The target is the aggregation promoting factor-like surface protein from Lactobacillaceae.

Target sequence: MNYTPKTTTTSSYSSTATGSEASAKAWIASKESGGSYSARNGQYVGKYQLSSSYLNGDYSAANQERVADNYVKSRYGSWSAAKSFWQANGWY

Starting nanobody: QVQLQESGGGLVQPGGSLRLSCAASGDTSNLDNYGWYRQSPGKQRELVATIDDGGNAAHVYSVKGRFTISRENAKNAWYLQMNSLKPEDTGVYYCHAVDRNFDQSWGQGTQVTVSS

Computed backbone of the complex, before any changes:
Amino acid sequence: MNYTPKTTTTSSYSSTATGSEASAKAWIASKESGGSYSARNGQYVGKYQLSSSYLNGDYSAANQERVADNYVKSRYGSWSAAKSFWQANGWY
Amino acid sequence: QVQLQESGGGLVQPGGSLRLSCAASGDTSNLDNYGWYRQSPGKQRELVATIDDGGNAAHVYSVKGRFTISRENAKNAWYLQMNSLKPEDTGVYYCHAVDRNFDQSWGQGTQVTVSS
Repeated sequence: MNYTPKTTTTSSYSSTATGSEASAKAWIASKESGGSYSARNGQYVGKYQLSSSYLNGDYSAANQERVADNYVKSRYGSWSAAKSFWQANGWY
Repeated sequence: QVQLQESGGGLVQPGGSLRLSCAASGDTSNLDNYGWYRQSPGKQRELVATIDDGGNAAHVYSVKGRFTISRENAKNAWYLQMNSLKPEDTGVYYCHAVDRNFDQSWGQGTQVTVSS
């Protein structure tokens, strides 16, 4: 009898945000979509209201989380910085 | 593949002005976000201002009304106009760019010193 390896799903992603970073991320999600992965406003989609072009046709929750983390890290350096910019400017 | 070079830093008295310039070379066609960070002594680098391809600019609260980011349409230069400078604005200023794949490019930094 052969053992099969543990099944790995392709949709799994865990955000690296913890503590105050996770709180800032949740705050932005609440402001942008109320936390809904299915929210839509023109070209802006999902929980973080990012341009659909960044999702590259993959609207899964896992990809939304991955793209949001990468977007914020690359532009703001942190979710706390992104929240501060949102508060100063009304968007991020 | 993208190289960034800052200019325009220096020593200035409180209340003075400086204009920082960033020149980009290499393949800039995929850039979609352009910015300035600063690092004050003993502190972590912080985002000061950012602008996208649509001209949408955002500034950190402490510089709103005093600093203005702008860019050239050709994706090869952007600027930070710094007015009403304060001693707390002292630091090394880095130009910064992001491409559509979230890859970042950084300049080597230019010193800004605001002192009486």

Every structure and binding outcome here is computed rather than measured.

## Mutant 1: Neighbors in CDR2

We begin with A57T and A58N, which our calculations indicate strongly disfavor complex formation. In the parent, our best design so far, A58 rests against the target's F85, N89 and W91, while A57 only grazes that patch. The mutant cannot be placed reliably. Crowding at 58 is plausible, but we cannot separate the changes.

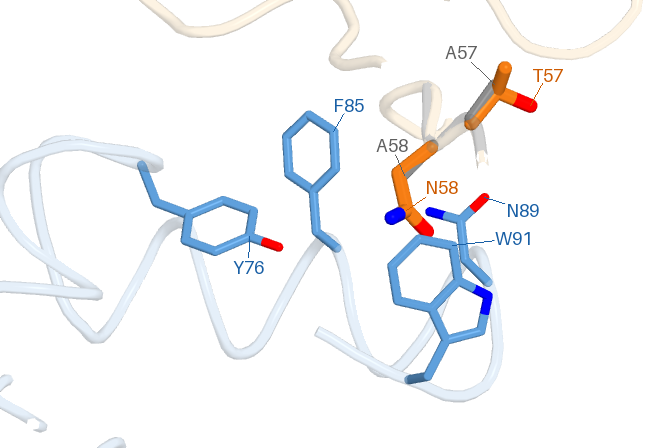
A58N and A57T, overlaid on the parent's pose, with old side chains gray, new ones orange, and target Y76, F85, N89 and W91 blue. Here and below, any dashes link polar atoms that lie close in one sampled model; the discussion ignores those that don't recur across predictions.

## Mutant 2: Positions 57 and 96

Predicted affinity after A57R and H96N stands far below the parent's. H96, in CDR3, normally hydrogen bonds to the backbone of target S74. A shorter asparagine might not reach, though we have no dependable structure to check.

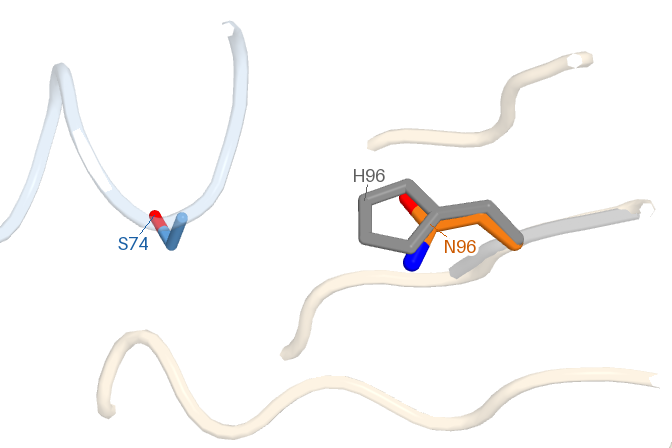
H96N, overlaid on the parent's pose beside target S74.

## Mutant 3: Two aromatic rings

D32F with N56Y greatly weakens modelled binding. The parent's D32, in CDR1, hydrogen bonds to target Y54 and forms a salt bridge with R75, while its N56 touches target W91. No clear binding mode emerges, but phenylalanine can supply neither of the aspartate's polar interactions.

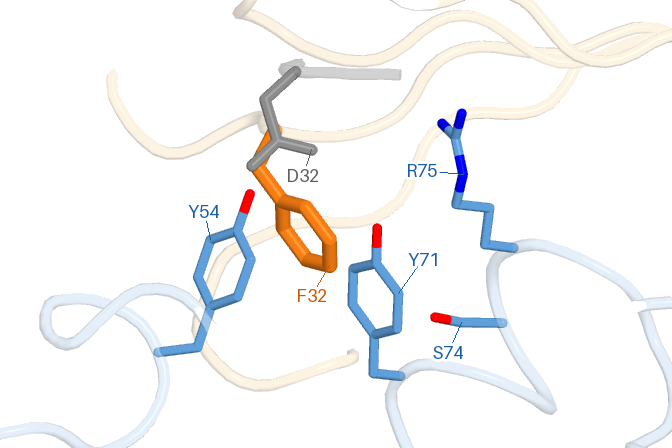
D32F near target Y54, Y71, S74 and R75.

## Mutant 4: Reversing a charge

Next come D32K and V98Q, which we calculate to strongly disfavor the complex. The first puts a positive charge where aspartate pairs with target R75, and the second replaces a valine lying against target S74. Repulsion is a reasonable guess, although the new geometry is uncertain.

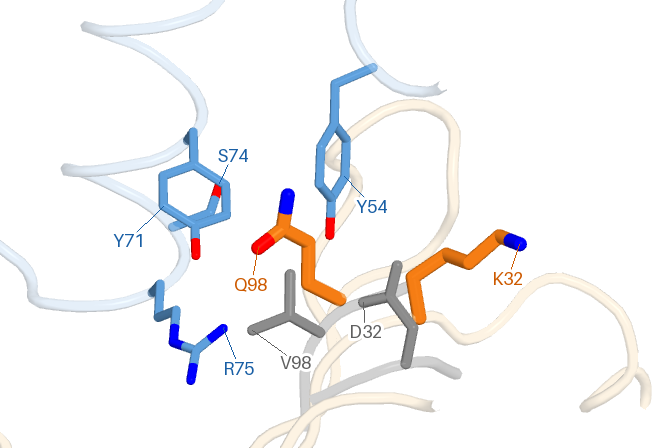
D32K and V98Q with target Y54, Y71, S74 and R75.

## Mutant 5: Two glutamines

With H96Q and V98Q, expected affinity falls far below the parent's. Both original residues meet target S74, by hydrogen bonding and packing respectively. Flexible glutamines may fit this helix less well, but there is no reliable complex to inspect.

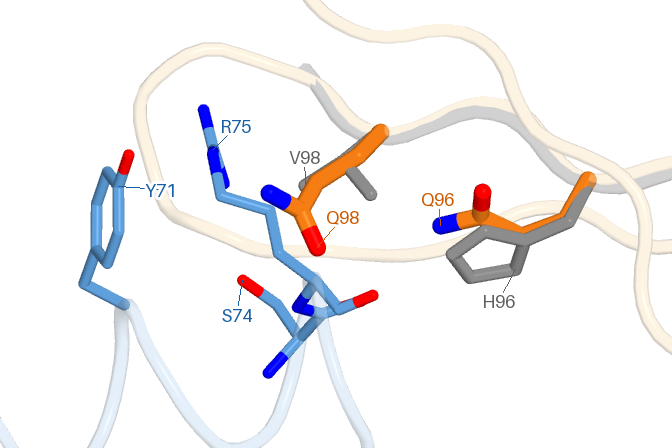
V98Q and H96Q, overlaid on the parent's pose near target Y71, S74 and R75.

## Mutant 6: Across CDR2 and CDR3

N56R, V98H and N101Y together strengthen predicted binding. H98 keeps the valine's contact with target S74 and adds packing and a hydrogen bond to R75. The binder's F102 also gains contact with S74. R56 lies against target W91 as the asparagine does, and position 101 has no steady contact before or after. Histidine's polar ring is the tempting explanation, but it is not tested alone. All three changes go forward.

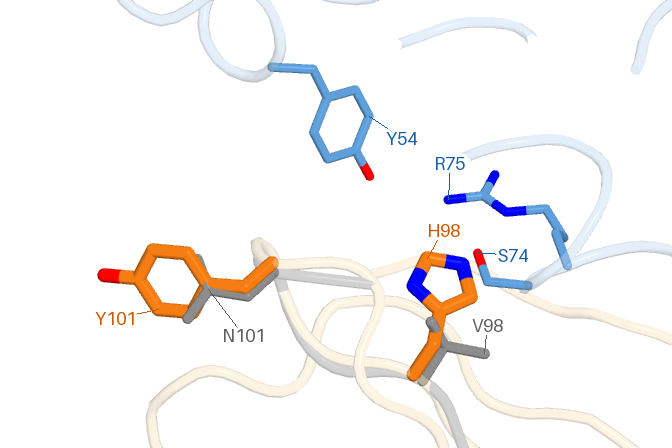
V98H and N101Y with target Y54, S74 and R75.

## Mutant 7: Two glycines and a histidine

Our calculations indicate that D32G, N33H and A58G disfavor complex formation. H33 retains packing against target R75 and adds hydrogen bonds to Y54 and Y71. However, G32 gives up the aspartate's bond to Y54, and G58 scarcely reaches the target's F85 patch. The binder's H96 and H98 also lose their hold on target S74. The losses apparently outweigh the gains.

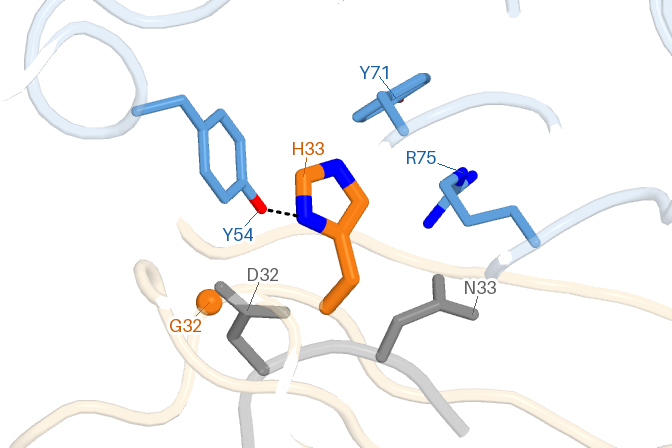
N33H and D32G beside target Y54, Y71 and R75.

## Mutant 8: Toward negative charge

Computed affinity after N33D, R56G and F102E sits far below the parent's. There, N33 meets target R75, R56 meets target W91, and F102 nestles among target Y54, V67, N70, Y71 and S74. The mutant has no trustworthy placement, but burying a carboxylate against that largely aromatic surface would probably be costly.

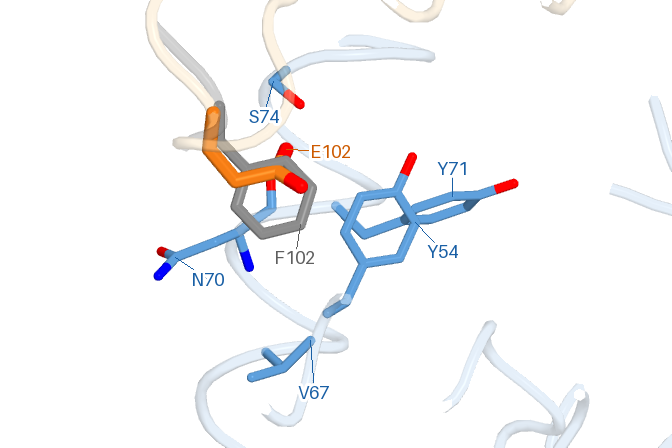
F102E, overlaid on the parent's pose among target Y54, V67, N70, Y71 and S74.

## Mutant 9: Positions 58 and 99

A58G with D99T strengthens modelled binding. Removing the methyl group leaves position 58 just brushing target F85, N89 and W91, and neither residue at 99 makes a lasting contact. Elsewhere, the binder's F102 gains a backbone hydrogen bond to target S74, while its V60 leaves F85. These contacts do not readily explain the gain, and A58G also appears in the poorer mutant 7. We keep both changes.

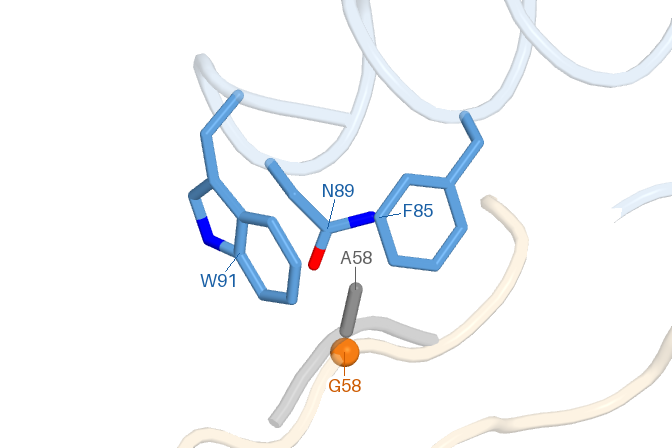
A58G facing target F85, N89 and W91.

## Mutant 10: Alanine, leucine and tyrosine

By our calculations, G58A, H98L and F102Y strongly disfavor the complex. A58 touches target N89. L98 lies against target Y71 and S74 but cannot replace histidine's hydrogen bond to R75. Y102 keeps part of the phenylalanine's footprint, losing target V67 and S74. The binder's D32 salt bridge and H96 hydrogen bond also disappear, suggesting a looser fit around target S74 and R75.

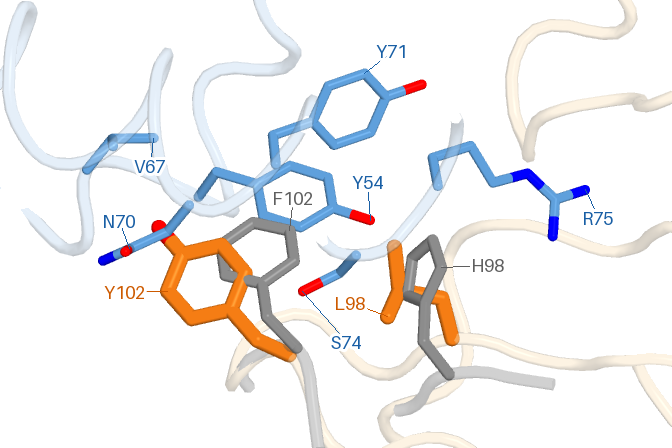
F102Y and H98L among target Y54, V67, N70, Y71, S74 and R75.

## Mutant 11: Positions 33 and 57

Predicted affinity after N33E and A57I stands far below the parent's. Locally, things look attractive: E33 turns packing against target R75 into a salt bridge, and I57 turns a glancing contact with target W91 into a backbone hydrogen bond. But the binder's D32 loses its own bridge to R75, and H96 its bond to target S74. The new salt bridge may simply displace the old one.

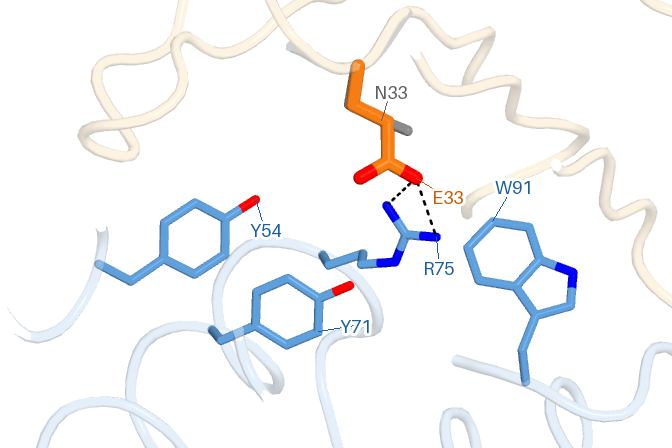
N33E near target Y54, Y71, R75 and W91, with the parent overlaid on the new pose.

## Mutant 12: Lysine and valine in CDR3

H98K and Q104V strengthen predicted binding. Lysine trades histidine's hydrogen bond to target R75 for one to Y54, and lies along Y71, S74 and R75. Its long hydrocarbon stem and polar tip seem suited to that span. V104 preserves the packing against target S74.

Elsewhere, the binder's N33 hydrogen bonds to R75, and its framework Y37 to the backbone of target Y76 and G77. Together, these gains may offset losing the D32 salt bridge and the F102 backbone bond. This mutant becomes the parent.

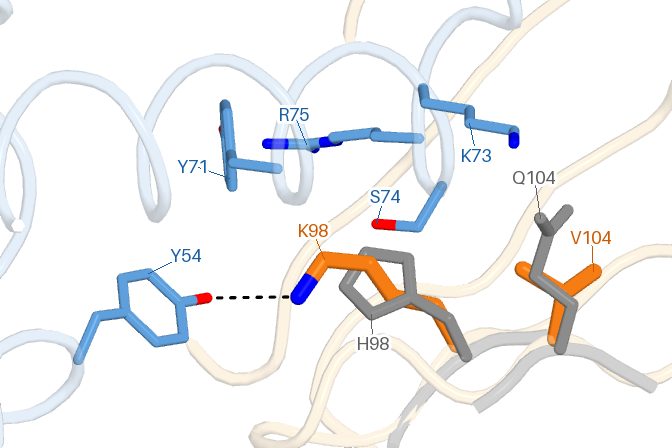
H98K and Q104V with target Y54, Y71, K73, S74 and R75.

## Mutant 13: Redistributing bulk

Our calculations indicate that R56A, G58L and K98N strongly disfavor association. Alanine shortens the side chain resting on target W91, leucine adds bulk beside it, and asparagine probably cannot span from target R75 to Y54 as lysine does. Without a credible complex, all remain suspects.

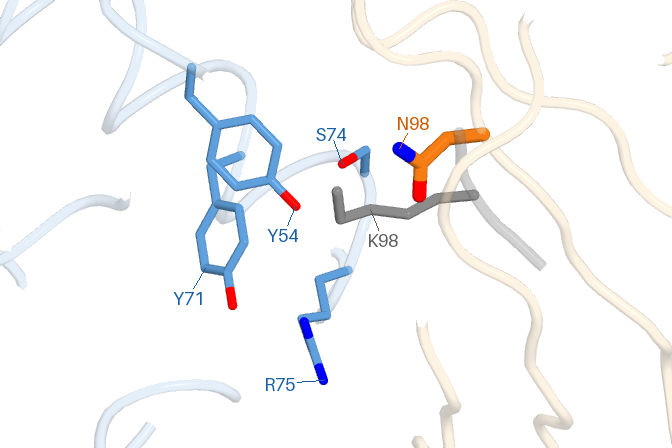
K98N beside target Y54, Y71, S74 and R75.

## Mutant 14: Positions 102 and 104

After F102N and V104L, expected affinity lies far below the parent's. Phenylalanine covers target Y54, N70 and Y71, whereas asparagine reaches only Y54. Leucine, though larger than valine, hardly meets target S74. The binder's D32 also loses its hydrogen bond to Y54. As in mutant 8, a polar side chain seems a poor substitute for the ring.

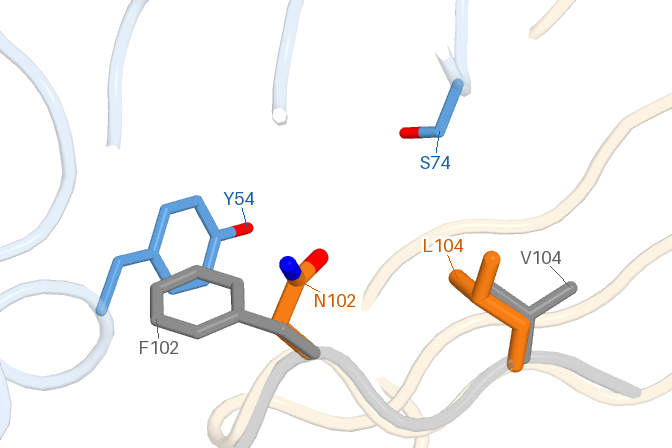
F102N and V104L near target Y54 and S74, with the parent overlaid on the new pose.

## Mutant 15: Two hydrophobic side chains

N33F with R100L greatly weakens computed binding. F33 still leans on target R75 but cannot hydrogen bond to it, while position 100 only skims the target either way. The binder's T50 also loses a bond to R75, and its Y37 lets go of target Y76 and G77. Disruption of this polar network is a likely cause.

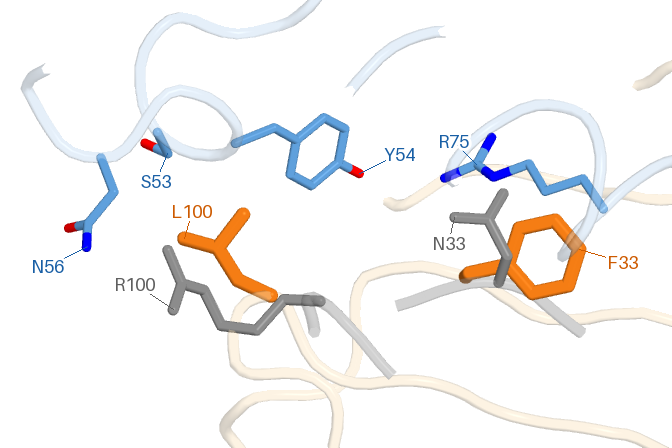
N33F and R100L with target S53, Y54, N56 and R75.

## Mutant 16: Large rings in CDR2

I51W and G58F are calculated to strongly disfavor the complex. In the parent, I51 just grazes target R75, as G58 does target F85, N89 and W91. Light contact need not mean spare room: these rings may crowd the interface or distort CDR2, although no convincing arrangement emerges to tell us.

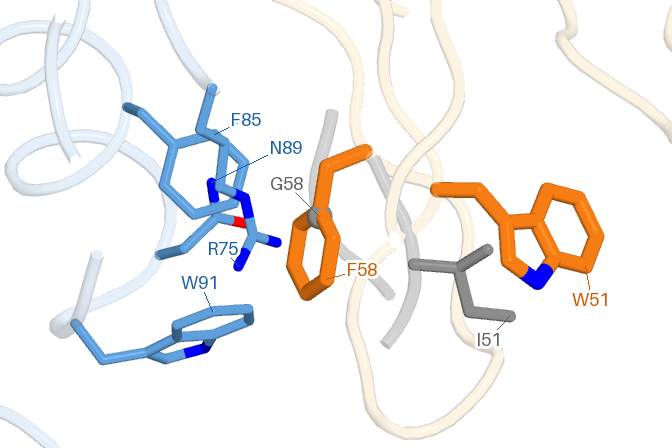
G58F and I51W near target R75, F85, N89 and W91.

The best design overall is mutant 12, predicted to bind far better than the start, with a confidently modelled interface. It carries N56R, A58G, V98K, D99T, N101Y and Q104V.

Final sequence: QVQLQESGGGLVQPGGSLRLSCAASGDTSNLDNYGWYRQSPGKQRELVATIDDGGRAGHVYSVKGRFTISRENAKNAWYLQMNSLKPEDTGVYYCHAKTRYFDVSWGQGTQVTVSS

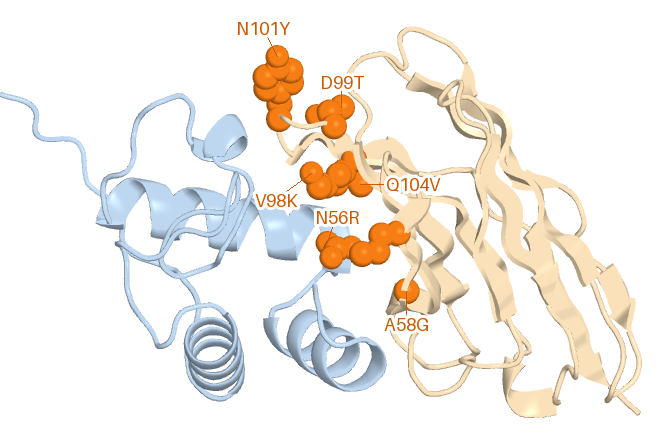
The final complex, with the target pale blue, the binder pale orange, and side chains that differ from the start as orange spheres.

So what does this target want? Around its Y54, Y71, S74 and R75, the predictions favor a binder that combines packing with hydrogen bonds. That means phenylalanine at 102, a long side chain with a polar tip at 98, and the hydrogen bonding of D32, N33, Y37, T50 and H96. Valine serves for packing at 104.

Around the target's F85, A88, N89 and W91, they favor a small residue at binder position 58. The binder's L47, R56 and Y61 provide the packing there, while K64 and the H59 backbone supply hydrogen bonds.

The predictions disfavor designs that add bulk at 58, replace F102, or gain a local contact at the expense of the network around target S74 and R75. Because the changes always come in groups, each of these preferences remains an inference.